Q: The target is FMN-dependent NADH:quinone oxidoreductase 2 from Clostridium perfringens.

Its sequence: MSKVLYVKANIKNEGESRTFKVSDSFVEEYKKNNPEDEIITLDLYKENIDFLRVDDLGKLFGTKDEESKNNSILKYAYQFADADKYIIAAPMWNISFPAILKAYIDYVSVSGITFKYTAEGPVGLLNNKKAVHIVSRGGGYDNSPYEMGDRYLRTILGFFGIKDIETIAIDNLDVMGVNVKEKVEEGIEKAISLAKKF

The starting minibinder: SSEIRREAREALELVRGVLELTGDQRARDYFELIERKYRSGEIGDEEFLKQLNGIVENFPPAAQAVRERMERERRQ

Predicted starting complex, target first:
Amino acid sequence: MSKVLYVKANIKNEGESRTFKVSDSFVEEYKKNNPEDEIITLDLYKENIDFLRVDDLGKLFGTKDEESKNNSILKYAYQFADADKYIIAAPMWNISFPAILKAYIDYVSVSGITFKYTAEGPVGLLNNKKAVHIVSRGGGYDNSPYEMGDRYLRTILGFFGIKDIETIAIDNLDVMGVNVKEKVEEGIEKAISLAKKF
Amino acid sequence: SSEIRREAREALELVRGVLELTGDQRARDYFELIERKYRSGEIGDEEFLKQLNGIVENFPPAAQAVRERMERERRQ
């Protein structure tokens, strides 16, 4: 039995999000093929996640015991580290992703939980994990220097030790003349195909 | 209190070494906050020591490396 963490970062509701149409289809197909697996859905805009303040840093760097593991910040790092597989769904906003996803990453980037410092430098603690990044984009950004969302996610996940990362990108959704429904259906087909082997 | 202050001085040296070795800016920001609170009297000697030890506990390999360095320097 695997634990799968489904991280959703979009201000739009499920019926209105082009990204979530694709990522929800991925999750549905995954459930069909893996009925014994646990799927934890984390809709970041429904969580009590905010920008870290200096006064919040005690929750990250204080003594770690059974009580602190459940504090309003560390609980996310432990939840992240406990998962075997990750599904991260967000639209492209401003070359990257919505800021709440970065705020979540700040919560889960914890020395001793997702990575550690050694005398030789940092090493990731999350081995034998896999992830998929599902992103919708208004323009075409394949191999573009102006794509920093997928690039950043791959980098920070790699910093944690997660090297097996796939991306499903639905591009050109705001290009004049593009059939949006057709593009979303193509993304869903990719999602179903990948979910069968995830 | 005198013993606790001595322990706090040693923990302080260890924390500074750990921050230097790791370069963890968020840990440094927290340490500076704890230092300010101690200097202002908001926290006392026992709480200061507890907080310093808490920081160190987040960095076990770095803390070990710094302890070994401190031990070598004492023999000089």
């Amino acid at each position: 039995m695997s634990k799968v963490l489904y991280v959703k970062a979009n201000i739009k509701n499920e019926g209105e999000s082009r990204t979530f149409k694709v990522s929800d289809s991925f999750v549905e197909e995954y459930k069909k093929n893996n009925p014994e697996d646990e799927i934890i859905t984390l809709d970041l805009y429904k969580e009590n996640i905010d920008f870290l303040r200096v006064d919040d840093l005690g929750k990250l760097f204080g003594t770690k015991d059974e009580e602190s593991k459940n504090n309003s910040i560390l609980k996310y790092a432990y939840q992240f580290a406990d998962a075997d597989k990750y599904i991260i769904a967000a639209p492209m906003w401003n070359i990257s992703f919505p800021a709440i996803l970065k705020a979540y990453i700040d919560y889960v980037s914890v020395s001793g939980i997702t990575f550690k410092y050694t005398a030789e430098g940092p090493v990731g603690l999350l081995n034998n994990k896999k992830a998929v990044h599902i992103v919708s984009r208004g323009g075409g950004y394949d191999n573009s220097p102006y794509e920093m969302g997928d690039r950043y996610l791959r980098t920070i996940l790699g910093f944690f030790g997660i090297k097996d990362i796939e991306t499903i990108a639905i591009d050109n959704l705001d290009v004049m003349g593009v059939n949006v429904k057709e593009k979303v259906e193509e993304g869903i087909e990719k999602a179903i195909s990948l979910a069968k082997k995830f | 209190s005198s013993e606790i202050r001595r322990e706090a001085r040693e923990a302080l040296e260890l924390v500074r070494g750990v921050l230097e070795l790791t370069g963890d800016q968020r840990a440094r920001d927290y340490f500076e906050l704890i230092e300010r609170k101690y200097r202002s009297g908001e926290i006392g000697d026992e709480e200061f020591l507890k907080q310093l030890n808490g920081i160190v506990e987040n960095f076990p390999p770095a803390a070990q490396a710094v302890r070994e360095r401190m031990e070598r320097e004492r023999r000089q």

A: All structures and binding effects here are computed rather than measured, and could be wrong.

Q: Would you expect I4→L, N58→S and P61→D to loosen this binder's hold on the target?

A: No, the predicted hold tightens, and this becomes the parent. Where proline only grazes the target, D61 forms a salt bridge with target K116. S58 keeps hydrogen bonds to target K64 and S111 but gives up target F61, which binder F59 now meets. Position 4 makes no lasting contact. The new charge pair is a plausible cause, though no replacement is tested alone.

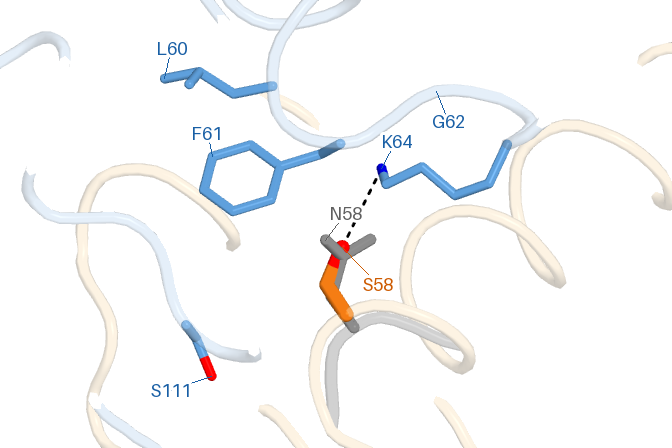
Binder N58→S, with the old side chain gray, the new one orange, and target residues including F61, K64 and S111 blue. Only one of the repeated predictions is pictured each time, with dashes for its possible hydrogen bonds; the description keeps to bonds found in a majority of the models.

Q: How do Q51→K and P60→E look for binding?

A: Promising: predicted binding improves, and both join the parent. Q51 only brushes target F61 and G62, and neither new side chain engages the target steadily. Elsewhere, binder R26 gains contact with target L57, and binder E57 with target T63. The benefit may be indirect; the contacts leave its cause unclear.

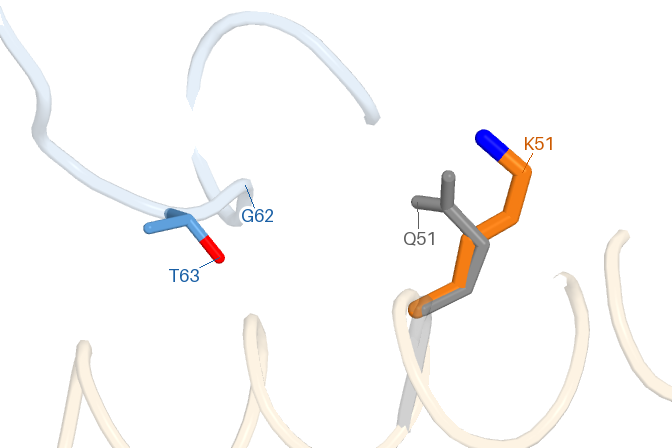
Binder Q51→K, shown with target G62 and T63.

Q: Give me a call on D24→E with E57→D: keep, cut, or indifferent?

A: Indifferent; modelled binding is flat, so the parent stays. E24 lies against target Y117 and hydrogen-bonds to it, just as aspartate does. D57 trades packing against target T63 for a hydrogen bond, while binder R26 loses target L57. Both replacements preserve charge and partner, which may explain the tolerance.

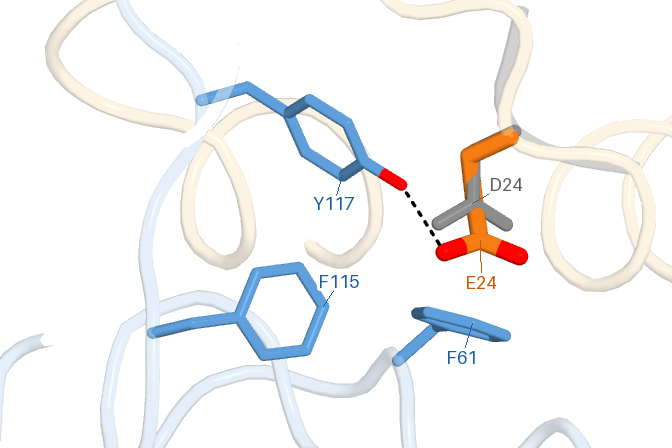
Binder D24→E, shown with target F61, F115 and Y117.

Q: Can you tell me if L33→I with S58→N makes this a weaker binder?

A: Not weaker, just about equivalent in the prediction, and neither is kept. I33 covers target V54 as leucine does. Restoring N58 adds packing against target F61 and hydrogen bonds to the target backbone at F61 and G62, while binder R26 loses target L57. This hints that serine is not the source of the first step's gain.

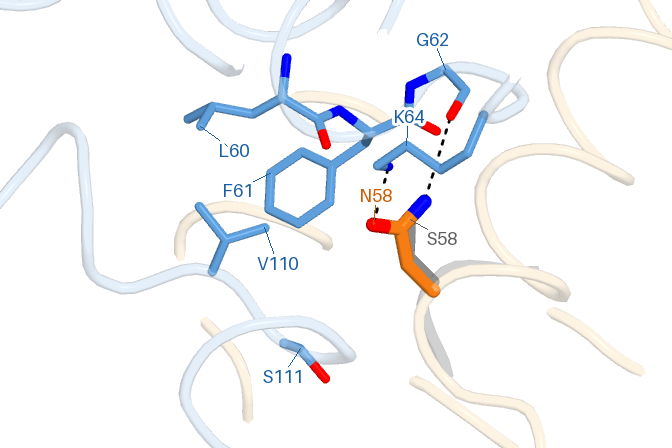
Binder S58→N, shown with target F61, G62, K64 and S111.

Q: Do D24→I, F59→V and A62→V disrupt the binder's association with the target?

A: Yes, predicted association is severely disrupted, and the parent stands. I24 still touches target Y117, but its side chain cannot hydrogen-bond. The smaller V59 keeps target Y117 while losing F61 and S111, and binder T22, R26 and E57 each lose a contact. V62 settles against target Y117 and T118, and binder K37 pairs with target D55, but these gains apparently cannot compensate. The lost hydrogen bond and lost aromatic ring are both suspects.

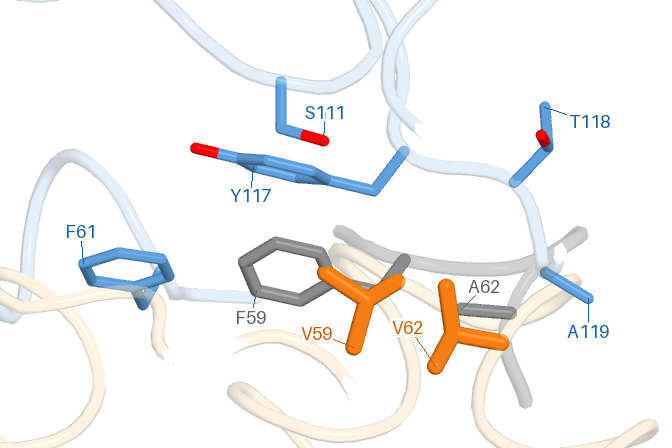
Binder F59→V and A62→V, shown with target F61, S111, Y117 and T118.

Q: With R6→E and T22→V, would the binder hold onto the target more firmly?

A: No, it is expected to hold about as firmly as before, so the parent is unchanged. Position 6 has no stable contact with either charge, and V22 rests against target Y117 like the similarly shaped threonine. Binder K50 gains a backbone hydrogen bond to target T63, while binder D24 loses target Y117 altogether. That hydrogen bond from D24 therefore seems dispensable in some settings.

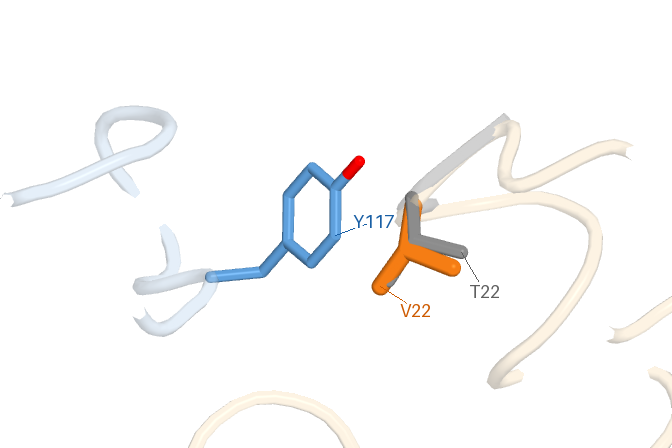
Binder T22→V, shown with target Y117.

Q: Would you expect G17→A and N53→D to loosen the hold?

A: No, the computed hold is essentially unchanged, and neither carries forward. Both are helix positions without a lasting target contact before or after, which fits the result. Elsewhere, binder A65 picks up target A119 as binder R26 lets go of target L57.

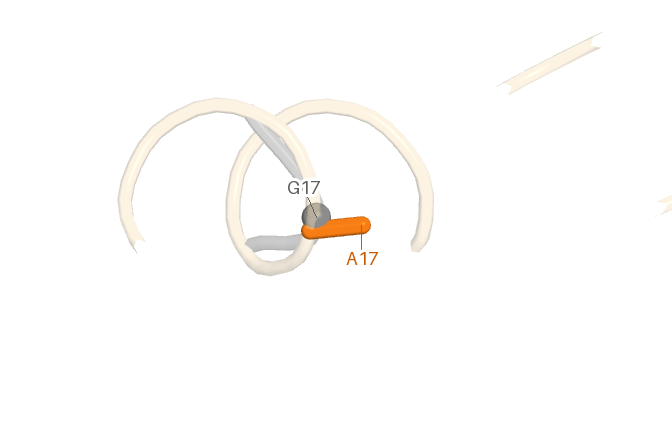
Binder G17→A, with no target residue near enough to be drawn.

Q: How does D24→I with Y30→M look for binding?

A: Very poor; predicted binding deteriorates sharply, and both are dropped. In the parent, D24 hydrogen-bonds to target Y117, and Y30 on the second helix spreads its ring across target L57, G58 and F61. The variant cannot be placed reliably, so its contacts are unknown. Flexible methionine may be a poor substitute for that ring, but D24→I now appears in two large losses, and could itself be unsettling the binder's loop.

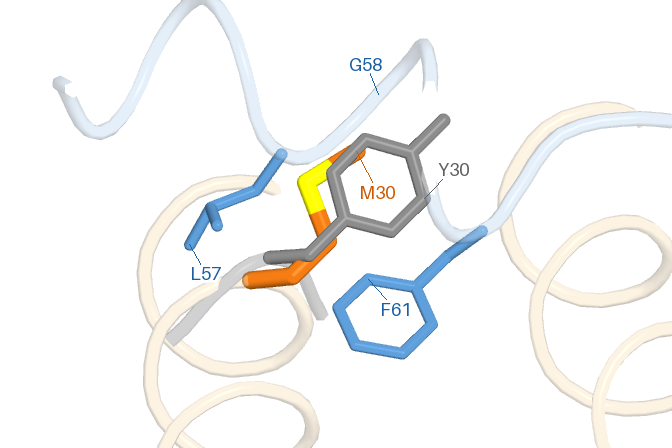
Binder Y30→M, shown with target L57, G58 and F61.

Q: Your call on L33→I with E57→L: keep, cut, or indifferent?

A: Indifferent; predicted binding is flat, and the parent remains. I33 again meets target V54, suggesting that either branched hydrophobic side chain serves. L57 gives up glutamate's contact with target T63, while binder Y30 adds one with target V54.

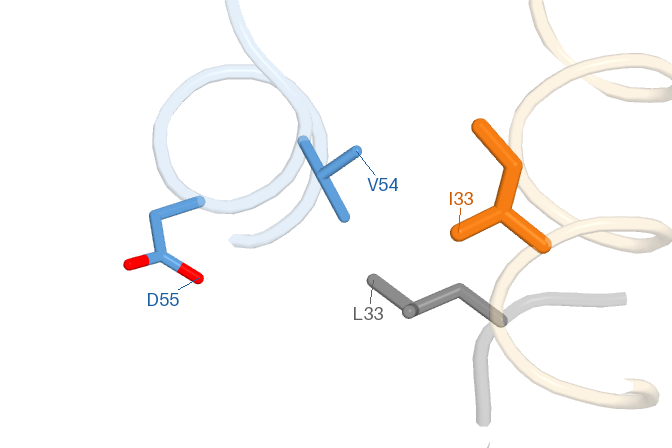
Binder L33→I, shown with target V54 and D55.

Q: I wonder whether T22→W with S58→W makes this a weaker binder.

A: Not weaker; it is predicted to be stronger, in fact, and becomes the parent. From its loop, W22 reaches beyond target Y117 to E120 and G121. On the third helix, W58 gives up serine's hydrogen bond to target K64, keeps the backbone bond to target S111, and nestles among target L60, F61, V110, S111 and Y117. Binder D61 gains target T118, though binder R26 and F59 shed contacts. Covering that largely hydrophobic patch with a broad ring plausibly helps, but this step cannot separate the two tryptophans.

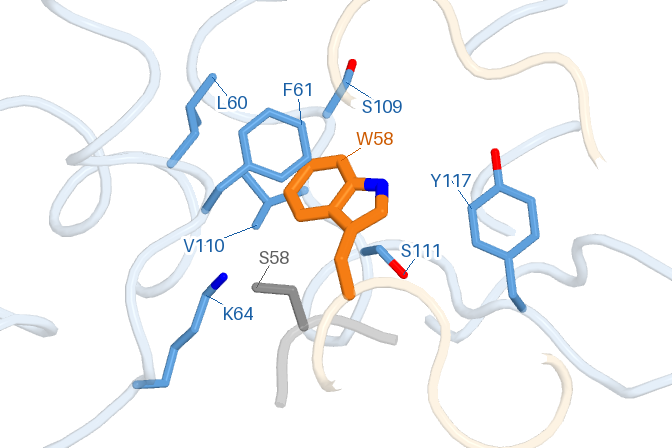
Binder S58→W, shown with target L60, F61, V110, S111 and Y117.

Q: Does E7→R with W58→S disrupt association?

A: Yes, modelled association suffers, so the parent is retained. S58 recovers the hydrogen bond to target K64 but forfeits the ring's packing, and new contacts from binder W22 to target T118 and P122 do not appear to make up for it. Since position 7 has no steady partner either way, losing W58 is the likelier cause.

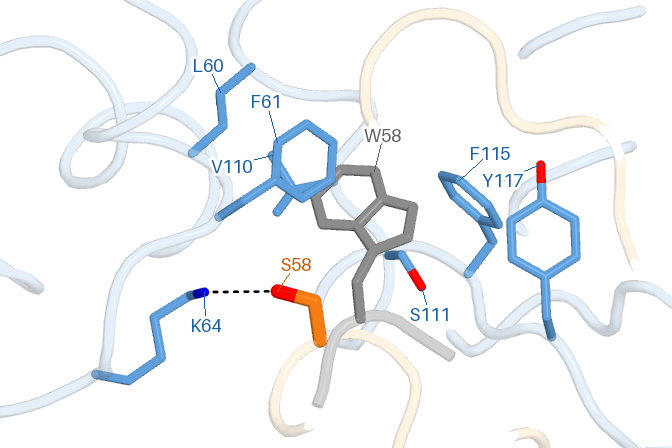
Binder W58→S, shown with target L60, F61, K64, V110 and S111.

Q: Given W58→T and F59→L, would the binder hold on more firmly?

A: No, far less firmly by prediction, and both are discarded. T58 hydrogen-bonds to target F61, K64 and S111 but lacks tryptophan's reach to L60, V110 and Y117. L59 only skims the target. Binder W22 shifts from target E120 and G121 toward F61, S111 and F115, and binder D24 loses its hydrogen bond to target Y117. Shrinking both neighbours probably leaves the centre of the interface underfilled.

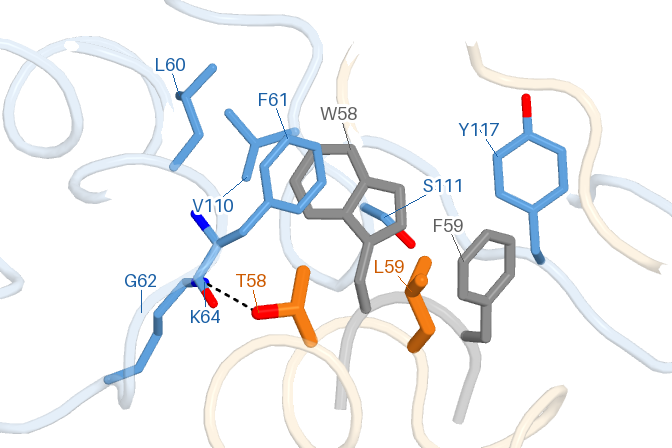
Binder W58→T and F59→L, shown with target F61, K64, S111 and Y117.

Q: Would you expect Y30→V, W58→R and A62→I to loosen the hold?

A: Yes, the predicted hold loosens greatly, and the parent stays. No dependable bound arrangement emerges, so only the old contacts offer clues. Both Y30 and W58 press rings against target F61 and its neighbours, while A62 lightly touches target Y117, T118 and A119. Valine offers less surface, and arginine would bring charge to a hydrophobic patch, but blame cannot be assigned to any one replacement.

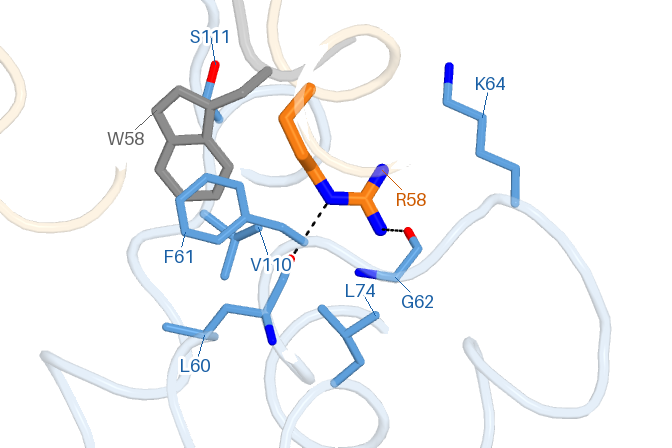
Binder W58→R, shown with target L60, F61, K64, V110 and S111.

Q: How do K50→H and G54→F look for binding?

A: Probably poor; computed binding seems to deteriorate, and neither is adopted. H50 loses lysine's faint contact with target T63. F54 lies against target F61, G62 and T63, which glycine hardly reaches, and binder W22, R26 and A65 also gain contacts. The added packing does not explain the apparent decline.

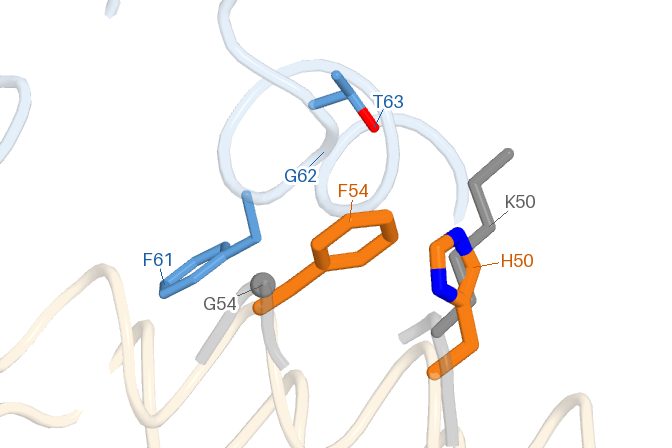
Binder G54→F and K50→H, shown with target F61, G62 and T63.

Q: Give me a call on W22→V with F59→L: keep, cut, or indifferent?

A: Indifferent; expected binding is flat, leaving the parent in place. Both smaller side chains still meet target Y117, though V22 misses target E120 and G121. Binder W58 loses some packing, while binder R26, I55 and E57 gain contacts. With W58 present, neither replaced ring seems essential, which points to W58→T, alone or in combination, as the trouble in the earlier step with L59.

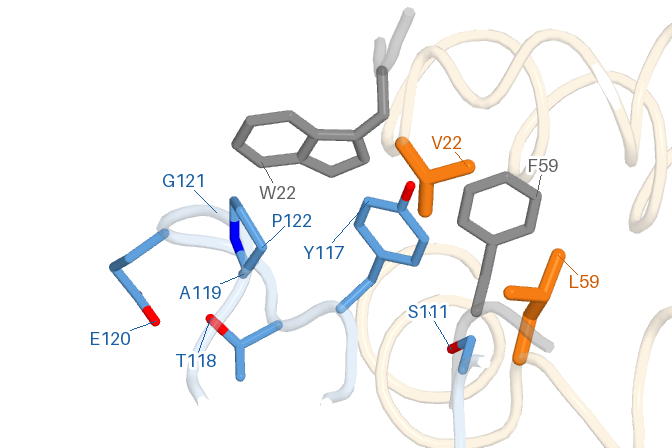
Binder W22→V and F59→L, shown with target S111, Y117, E120 and G121.

Q: Which design comes out best overall?

A: The one carrying I4→L, T22→W, Q51→K, N58→W, P60→E and P61→D. It is predicted to bind far better than the start, with moderate confidence in the modelled interface.

Its sequence: SSELRREAREALELVRGVLELWGDQRARDYFELIERKYRSGEIGDEEFLKKLNGIVEWFEDAAQAVRERMERERRQ

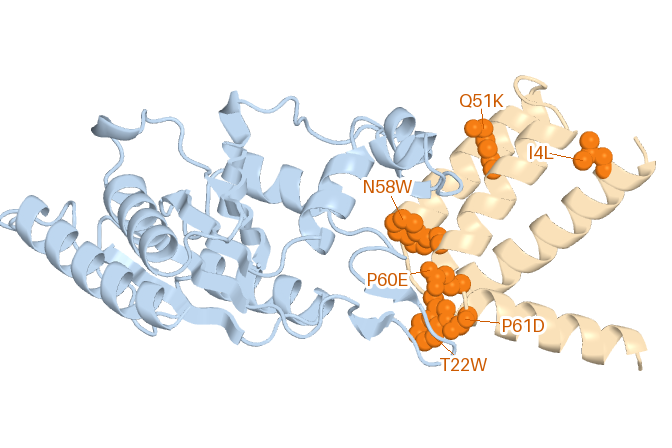
The whole final complex, with the target pale blue, the binder pale orange, and side chains that differ from the start as orange spheres.

Q: What does this target want from a binder?

A: The predictions favor broad hydrophobic coverage around target F61 and Y117. The best-supported choice is tryptophan at binder position 58, which touches both along with target L60, V110 and S111. On the second helix, they favor retaining binder Y30 and A27 against target F61, with leucine or isoleucine at 33 against target V54. Binder R26 hydrogen-bonds to the target backbone at D106 and S109, although neither it nor A27 is ever varied.

Around target Y117, binder position 24 accepts aspartate or glutamate. With W58 present, valine at 22 and leucine at 59 together do about as well as tryptophan and phenylalanine. Aspartate at binder 61 accompanies a gain, though in the best design its steady partner is target T118 rather than K116.

The predictions disfavor combinations that put a small polar or charged residue in place of W58, remove the ring at 30, or place isoleucine at 24, and probably also phenylalanine at 54 with histidine at 50. Extra contacts alone do not ensure better predicted binding.